# Side-chain replacements in a nanobody against a DUF1488 protein

The target was a DUF1488 domain-containing protein from *Bradyrhizobium*. Its site combined a helical surface with loops at both ends of the chain, and the binder was a nanobody of 118 residues. All structures and binding outcomes described here came from computation, not experiment.

Target sequence: MIEFPNHSRSYDQTRRAVRFWGHDSAIEASFFIDEGALKRIQPDARPDESGFLNAFDSNRDAICAAAARIYVRGSRGSYNLVAANF

Starting nanobody: QVQLVETGGGLVQAGGSLRLSCATSGFTLKKALAGWYRQAPGKERELVASILLPHITNYADSVKGRFTISRDNAKNTISLEMNSLKPDDTAVYYCNIISYSRTLRENWGQGTQVTVSS

Co-folded model of the target and the binder:
Amino acid sequence: MIEFPNHSRSYDQTRRAVRFWGHDSAIEASFFIDEGALKRIQPDARPDESGFLNAFDSNRDAICAAAARIYVRGSRGSYNLVAANF
Amino acid sequence: QVQLVETGGGLVQAGGSLRLSCATSGFTLKKALAGWYRQAPGKERELVASILLPHITNYADSVKGRFTISRDNAKNTISLEMNSLKPDDTAVYYCNIISYSRTLRENWGQGTQVTVSS
């Protein structure tokens, strides 16, 4: 089962998304949650990097639960969370 | 220990209504991704509706406008109001909850049968 013990996250300007990581045993999966999803979750988020990072931090547990739903066991790579995933 | 108990299934005529409830215990429902899945005989289990926070809901296309998912955090329940039921809605309905605190927890109910007669 995937876990999210790494509390690090970063804003990716090119993707316009916040990146975070999950671990399934020895497998690391990268997740990106885009600005649209963050605005759906927290409509009052400021539309800048620090605002989206704050929205992520305030909603991290819910975002991780949604990430777990789209995760495919044993698959490596990255996953995109968009508004429709919430 | 997390426990999910589904109620409200049964036999109903086409066009009728049912309300399913999922009583939850052992965690804080406010931060959970909750949903209802269904599985008809010979078919794969499918997501029917999910809810994260009161305003973030998703529905399968086949149930949009007919089904409504809701949460009552004070009662730790997740409900599915099903209206305008069709024979194609006949399935076992399962409550599912994914929560994350220090670890990820995914839990399923035992399922409740919904049968819609024509």

Residues are numbered sequentially along each chain, not by an antibody scheme. At the start, all three binding loops (CDRs) met the target. Binder Leu33 in CDR1 and Ile98 in CDR3 lay against the helix bearing target Ala65 and Arg69. CDR2 covered target Arg40, Ile41 and Phe86, while binder Tyr100 and Leu104 in CDR3 reached the target's N-terminal segment. Each variant was made from, and compared with, the best design so far, called the working design.

## Asn58Asp + Tyr100Asn

Consider Asn58Asp + Tyr100Asn, which was predicted to worsen binding. Binder Asn58 in CDR2 had hydrogen-bonded to the backbone of target Ala84. Binder Tyr100 had bonded to the backbone of target Phe4 and rested against Phe4, Asp61 and Cys64. The variant could not be placed reliably on the target. Losing the ring may have mattered, but the two replacements were not separated.

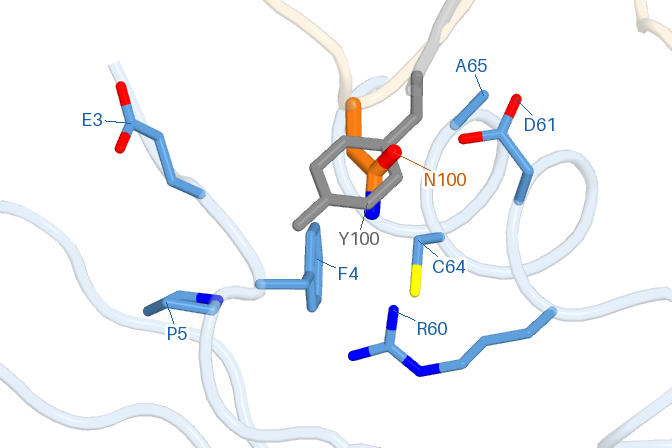
Tyr100Asn, with the old side chain in gray, the new one in orange, and target residues including Phe4, Asp61 and Cys64 in blue. These views use one predicted model apiece and draw its polar contacts as dashes; the text goes by what most predictions agree on, which may be fewer bonds.

## Leu33Pro + Leu104Ile

By prediction, Leu33Pro + Leu104Ile left the nanobody binding less tightly. Binder Leu33 had covered target Ala65, Ala66 and Arg69, while binder Leu104 had touched target Met1 and Ala68 and made a backbone hydrogen bond to Glu3. No dependable complex emerged. Proline restricts the backbone and isoleucine branches close to it, so either could have disturbed the fit.

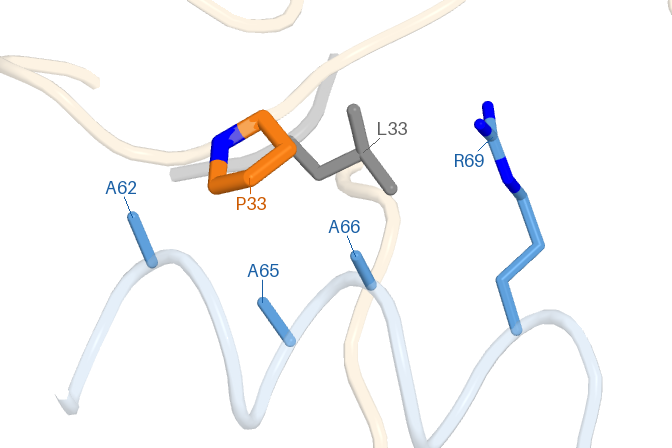
Leu33Pro, overlaid on the earlier pose, near target Ala65, Ala66 and Arg69.

## Tyr100Asp

The Tyr100Asp variant was compared with the working design, and its predicted binding was judged far worse. Although its position on the target was uncertain, this single replacement isolated binder Tyr100. Aspartate presumably gave up the ring's broad packing surface while bringing a negative charge close to target Asp61.

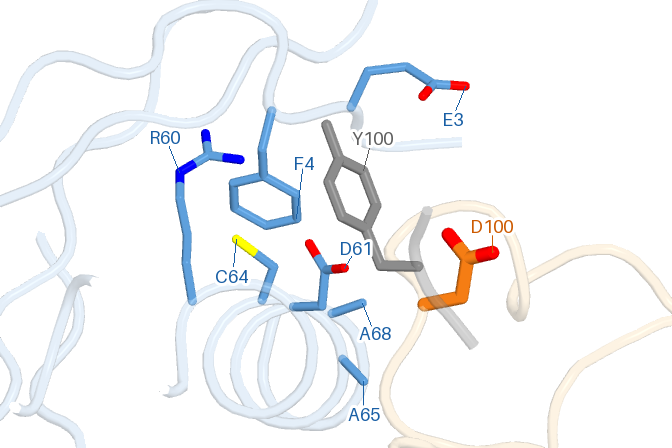
Tyr100Asp, overlaid on the earlier pose, near target Phe4, Asp61 and Cys64.

## Ile98Gln

In the Ile98Gln variant, modelled recognition of the target was poorer. Binder Ile98 had leaned on target Ala65 and Arg69. No reliable arrangement was found for glutamine, whose neutral amide may have sacrificed nonpolar contact without supplying a strong interaction in return.

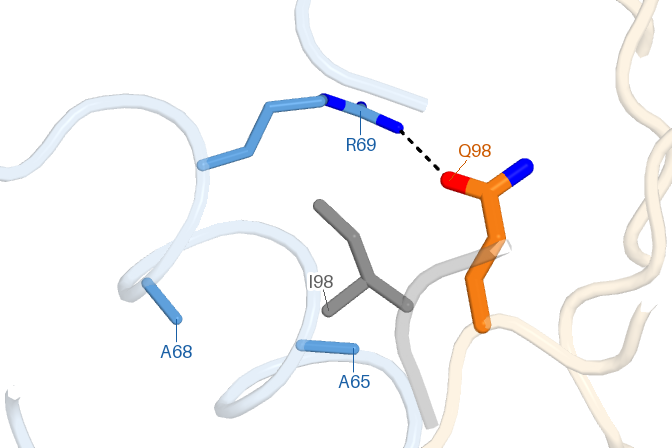
Ile98Gln beside target Ala65, Ala68 and Arg69.

## Arg102Tyr

All told, the Arg102Tyr variant was expected to bind far more weakly. Binder Arg102 in CDR3 had only grazed target Glu3, and the variant had no well-defined binding mode. So marginal a contact did not explain so large a loss.

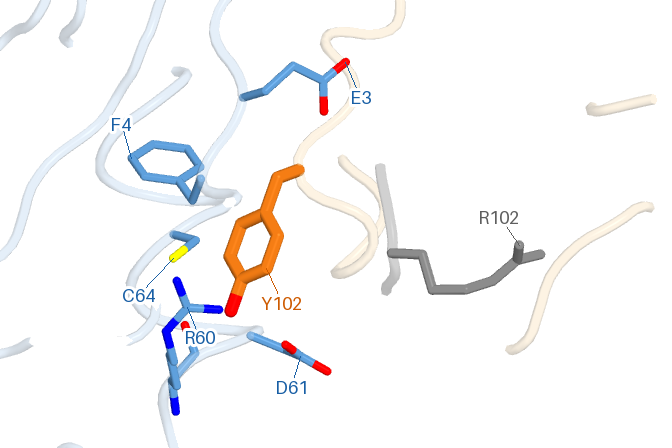
Arg102Tyr, overlaid on the earlier pose, near target Glu3, Phe4 and Asp61.

## Asn58Leu + Ile98Asn

Following Asn58Leu + Ile98Asn, the nanobody was predicted to bind less tightly. A leucine side chain at binder position 58 could not keep the hydrogen bond to target Ala84, and asparagine at 98 offered less nonpolar surface to target Ala65 and Arg69. Either loss was plausible, but no trustworthy structure distinguished them.

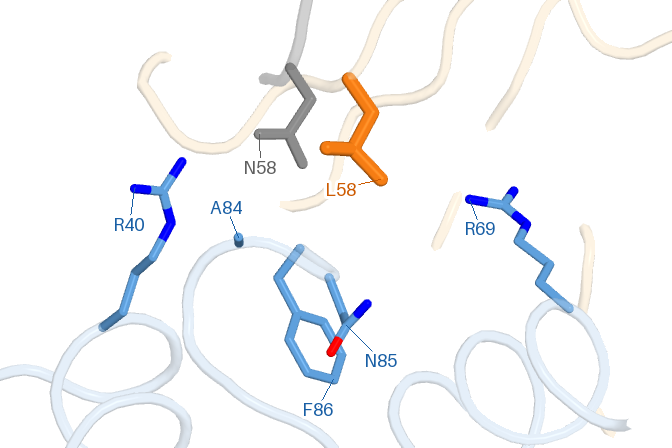
Asn58Leu beside target Ala84, Asn85 and Phe86.

## Leu33Asp + Thr103Lys

Consider Leu33Asp + Thr103Lys, which greatly worsened computed binding. Binder Leu33 had rested on the target helix, whereas Thr103 in CDR3 had merely brushed target Glu3. The variant's placement was unresolved. Burying a carboxylate against target Ala65 and Ala66 would probably be costly, though the lysine may also have contributed.

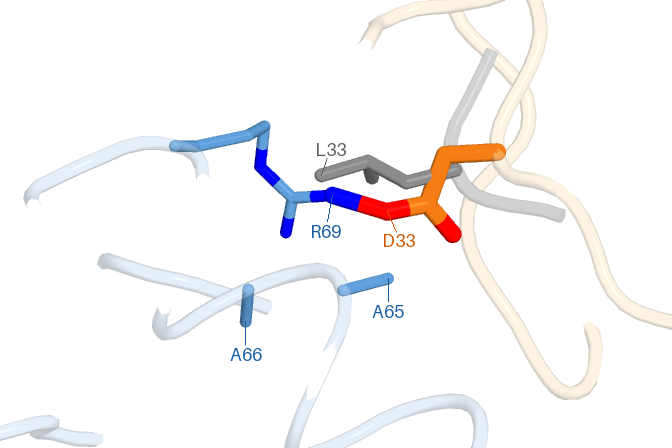
Leu33Asp beside target Ala65, Ala66 and Arg69.

## Ile56Leu + Ile98Glu

In the model, Ile56Leu + Ile98Glu left the nanobody binding about as tightly as before. Binder Leu56 in CDR2 kept isoleucine's contacts with target Arg40, Ile41 and Phe86, and binder Glu98 exchanged packing for a salt bridge with target Arg69. Elsewhere, binder Leu52 and Leu53 gained contact with target Ile41, but backbone hydrogen bonds to target Arg40 and Glu3 disappeared.

Charge pairing may explain why glutamate was tolerated here when glutamine alone had not been. The starting sequence remained the working design.

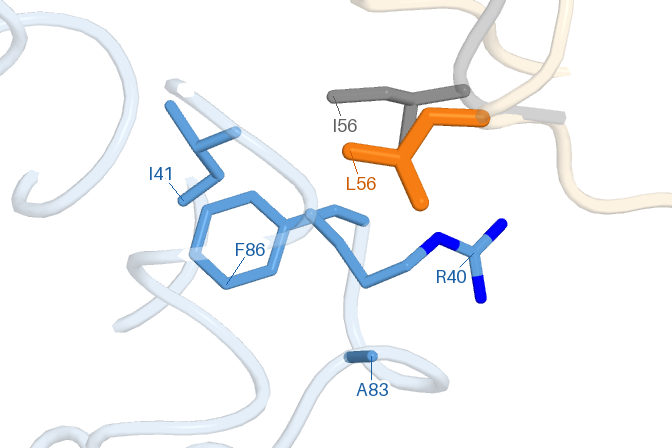
Ile56Leu beside target Arg40, Ile41 and Phe86.

## Tyr100Lys

Set against the working design, the Tyr100Lys variant was judged far worse in predicted binding. Lysine might have paired with target Asp61, but no convincing complex formed. Since both charges had now fared badly at binder position 100, the likelier common cause was loss of tyrosine's packing and its hydrogen bond to target Phe4.

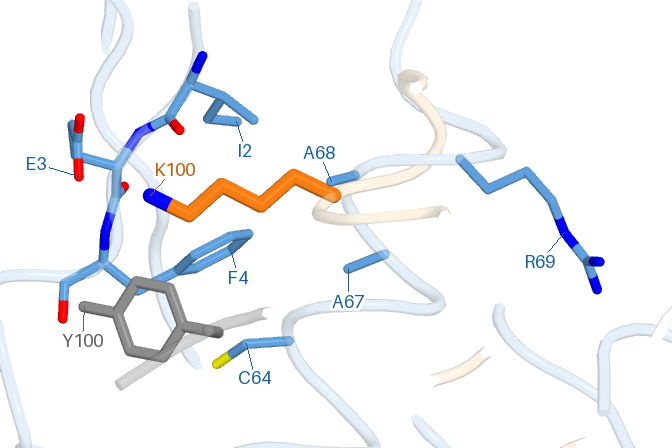
Tyr100Lys, overlaid on the earlier pose, near target Glu3, Phe4 and Cys64.

## Ser50Gln + Ile56Phe

In the Ser50Gln + Ile56Phe variant, computed recognition was much poorer. Binder Ser50 had hydrogen-bonded to target Arg69, and binder Ile56 had fitted against target Arg40, Ile41 and Phe86. Both replacements enlarged CDR2 side chains, which suggested crowding, although the variant could not be positioned well enough to confirm it.

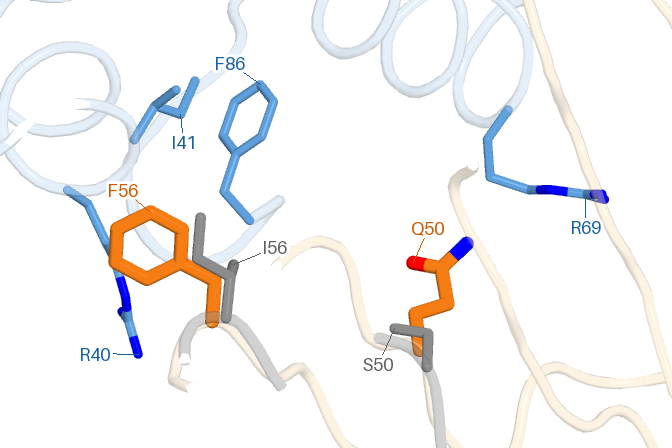
Ser50Gln + Ile56Phe with target Arg40, Ile41, Arg69 and Phe86.

## Lys31Gln + Ser99Tyr

All told, the Lys31Gln + Ser99Tyr variant was predicted to bind more strongly. Binder Lys31 in CDR1 had made no lasting contact. Gln31 hydrogen-bonded to the backbone of target Ser58, Asp61 and Ala62 and nestled against Asn59, Asp61 and Ala62. Binder position 99 in CDR3 lacked steady contact with either side chain. Nearby, binder Tyr100 lost its hold on target Phe4, which binder Leu104 now touched.

An amide can both donate and accept hydrogen bonds, which suits exposed backbone. Glutamine thus offered a visible explanation, but an indirect effect of tyrosine could not be excluded. Both replacements entered the working design.

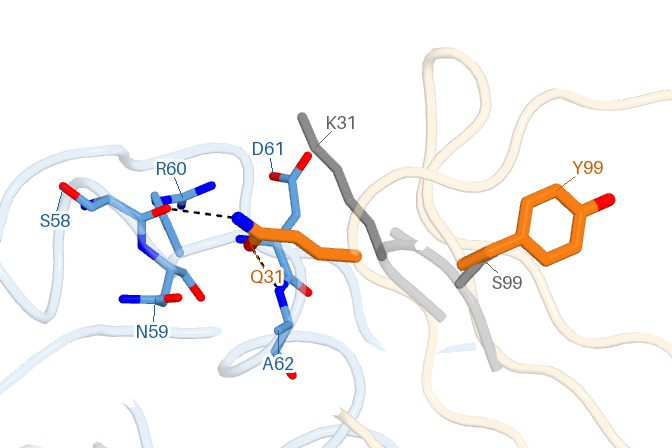
Lys31Gln + Ser99Tyr with target Ser58 through Ala62.

## Arg105Ser

Following Arg105Ser, the nanobody was expected to bind less tightly. Binder Arg105 in CDR3 had only skimmed target Met1, and serine made no persistent contact. Binder Tyr100 regained target Phe4, but binder Gln31 lost its hydrogen bonds to target Asp61 and Ala62. Arginine may therefore have helped indirectly to seat the loops, and it was retained.

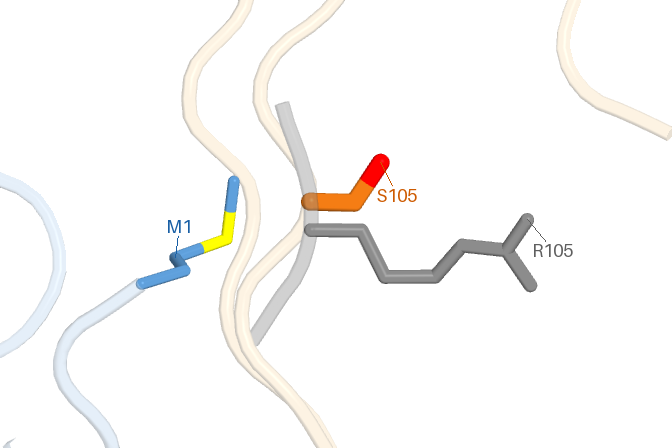
Arg105Ser beside target Met1.

## Asn58Asp + Arg102Gly

Consider Asn58Asp + Arg102Gly, which improved predicted binding. Binder Asn58 had been bonding to the backbone of target Ala84 and Phe86, whereas Asp58 had no stable partner. Neither arginine nor glycine at binder position 102 engaged the target steadily, and binder Thr57 lost its backbone bond to target Arg40.

These contacts did not explain the gain. Glycine may have eased a turn in CDR3, but it was never tested alone. Both replacements were carried forward.

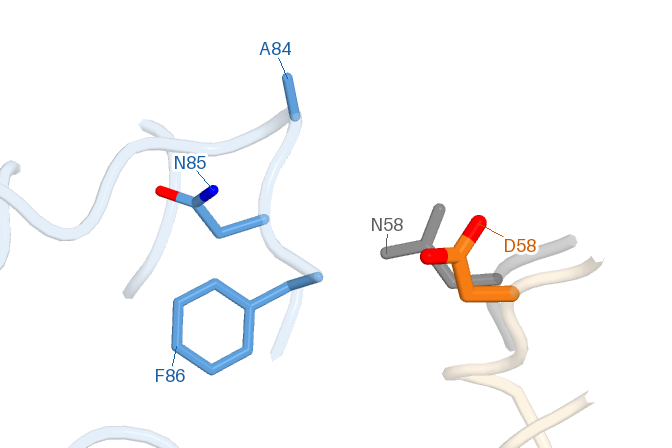
Asn58Asp beside target Ala84, Asn85 and Phe86.

## Leu33Phe

By prediction, Leu33Phe left the nanobody binding more tightly. In the working design, binder Leu33 had touched target Ala65 and Arg69; phenylalanine instead spanned Ala65, Ala66 and Phe86. The small alanine side chains probably left room for a flat ring to lie on the helix and reach an aromatic neighbour.

Binder His55 also met target Pro43, and binder Tyr100 recovered target Phe4, although losses included the bond from binder Ser50 to target Arg69. Phe33 joined the working design.

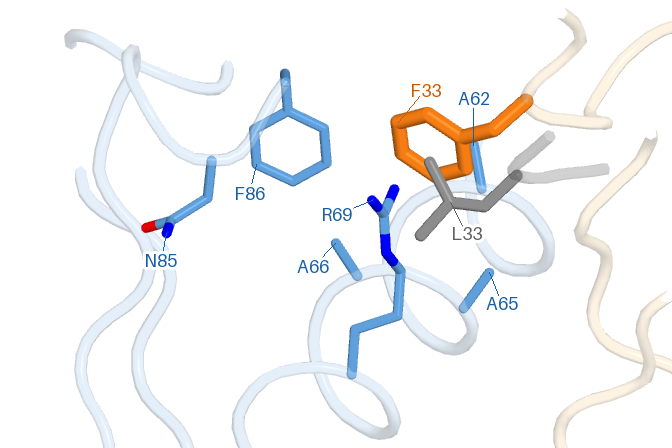
Leu33Phe among target Ala65, Ala66, Arg69 and Phe86.

## Phe33Pro

The Phe33Pro variant was weighed against the working design, and its computed binding was judged far worse. No credible docking arrangement remained. Proline presumably could not stretch from target Ala65 and Ala66 to Phe86 as the aromatic ring had, and it may also have distorted the binder's backbone.

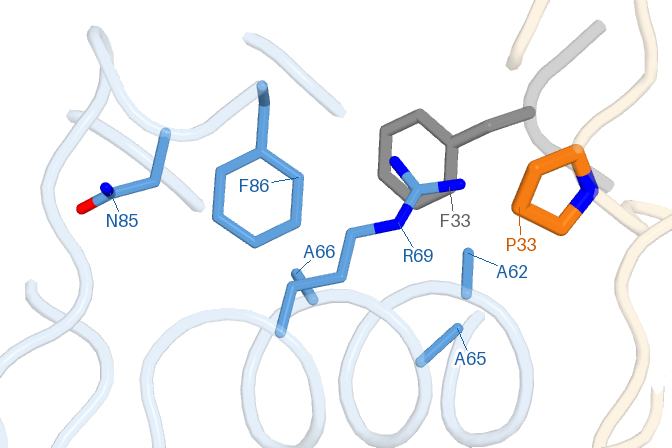
Phe33Pro near target Ala65, Ala66 and Phe86.

## Phe33Gly + Gly102Ser

In the Phe33Gly + Gly102Ser variant, predicted recognition was far poorer. Glycine removed the whole side chain that had covered target Ala65, Ala66 and Phe86, while binder Gly102 had made only glancing contact with target Ile2 and Glu3. The missing ring seemed the likelier cause, but the complex was poorly defined and serine's share was unknown.

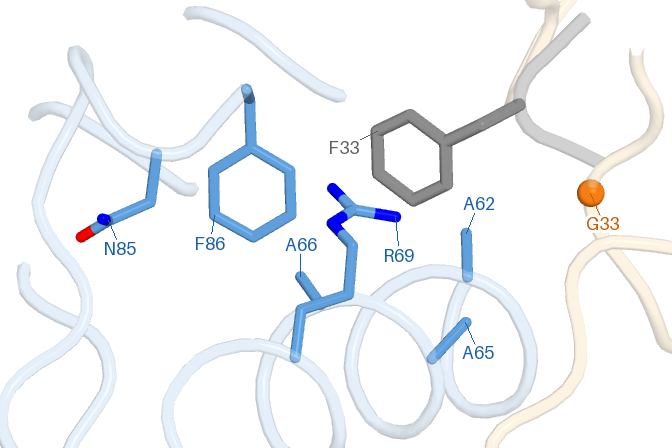
Phe33Gly near target Ala65, Ala66 and Phe86.

## Phe33Met

All told, the Phe33Met variant was modelled as binding far more weakly. Binder Met33 still lay on target Ala65 and Ala66, but touched Arg69 instead of Phe86. The nanobody shifted, and despite some new contacts, its Gln31 lost the hydrogen bonds to target Asp61 and Ala62. Hydrophobicity alone was apparently insufficient: a flexible chain may not have set the binder's orientation as the rigid ring did.

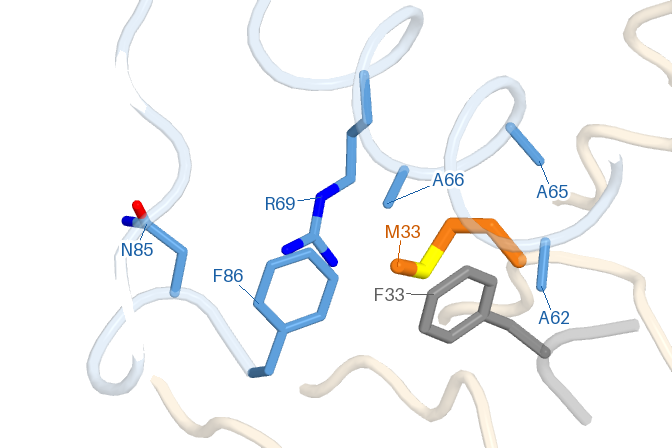
Phe33Met among target Ala65, Ala66, Arg69 and Phe86.

## Tyr100His + Leu104Val

Following Tyr100His + Leu104Val, the nanobody was predicted to bind less tightly. Binder His100 stayed against target Phe4 and Cys64 and hydrogen-bonded to Asp61, but lacked tyrosine's bond to the Phe4 backbone. Binder Leu104 had lain along target Ala65, Ala68 and Arg69; valine kept Ala68 and otherwise met Met1, Glu3 and Phe4.

Binder Phe33 meanwhile exchanged target Ala65, Ala66 and Phe86 for Arg69. The smaller CDR3 side chains may have found local contacts at the expense of CDR1 packing, and neither was kept.

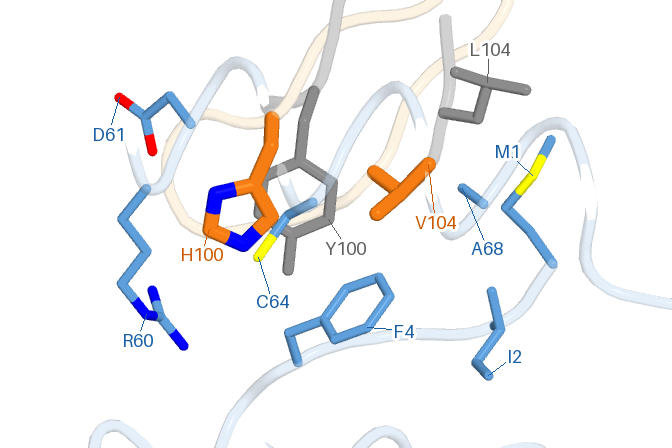
Tyr100His + Leu104Val with target Met1, Phe4, Asp61, Cys64 and Ala68.

## The resulting design and the target's preferences

The best design overall carried Lys31Gln + Leu33Phe + Asn58Asp + Ser99Tyr + Arg102Gly. Its predicted binding was far better than that of the starting nanobody, and its interface was modelled with confidence.

Final nanobody: QVQLVETGGGLVQAGGSLRLSCATSGFTLKQAFAGWYRQAPGKERELVASILLPHITDYADSVKGRFTISRDNAKNTISLEMNSLKPDDTAVYYCNIIYYSGTLRENWGQGTQVTVSS

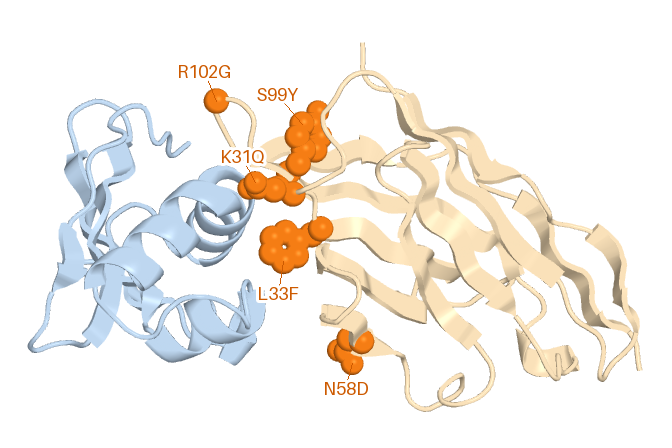
The whole final complex, with the target in pale blue, the binder in pale orange, and side chains that differ from the start as orange spheres.

The predictions favored two aromatic anchors on the binder. Phenylalanine at 33 linked the target's alanine-rich helix face to its Phe86, and tyrosine at 100 lay on the same helix while bonding to the backbone of target Phe4. Around them, the favored design placed a glutamine amide at 31 against the target backbone near Ser58 to Ala62. It kept aliphatic side chains at 98 and 104 along the helix, and at 52, 53 and 56 against target Phe86, Ile41 and Arg40. Binder His55 and Thr103 added hydrogen bonds to the target backbone. Binder Gln31, Asp58, Tyr99 and Gly102 were supported only as members of pairs.

The predictions disfavored charge at binder position 100, proline or methionine at 33, and glutamine at 98, although glutamate facing target Arg69 was tolerated in a paired change. Less cleanly isolated results argued against aspartate or glycine at 33 and against enlarging 50 and 56 together. Tyrosine at 102 and serine at 105 were also disfavored, so even CDR3 positions that scarcely met the target could not be replaced freely.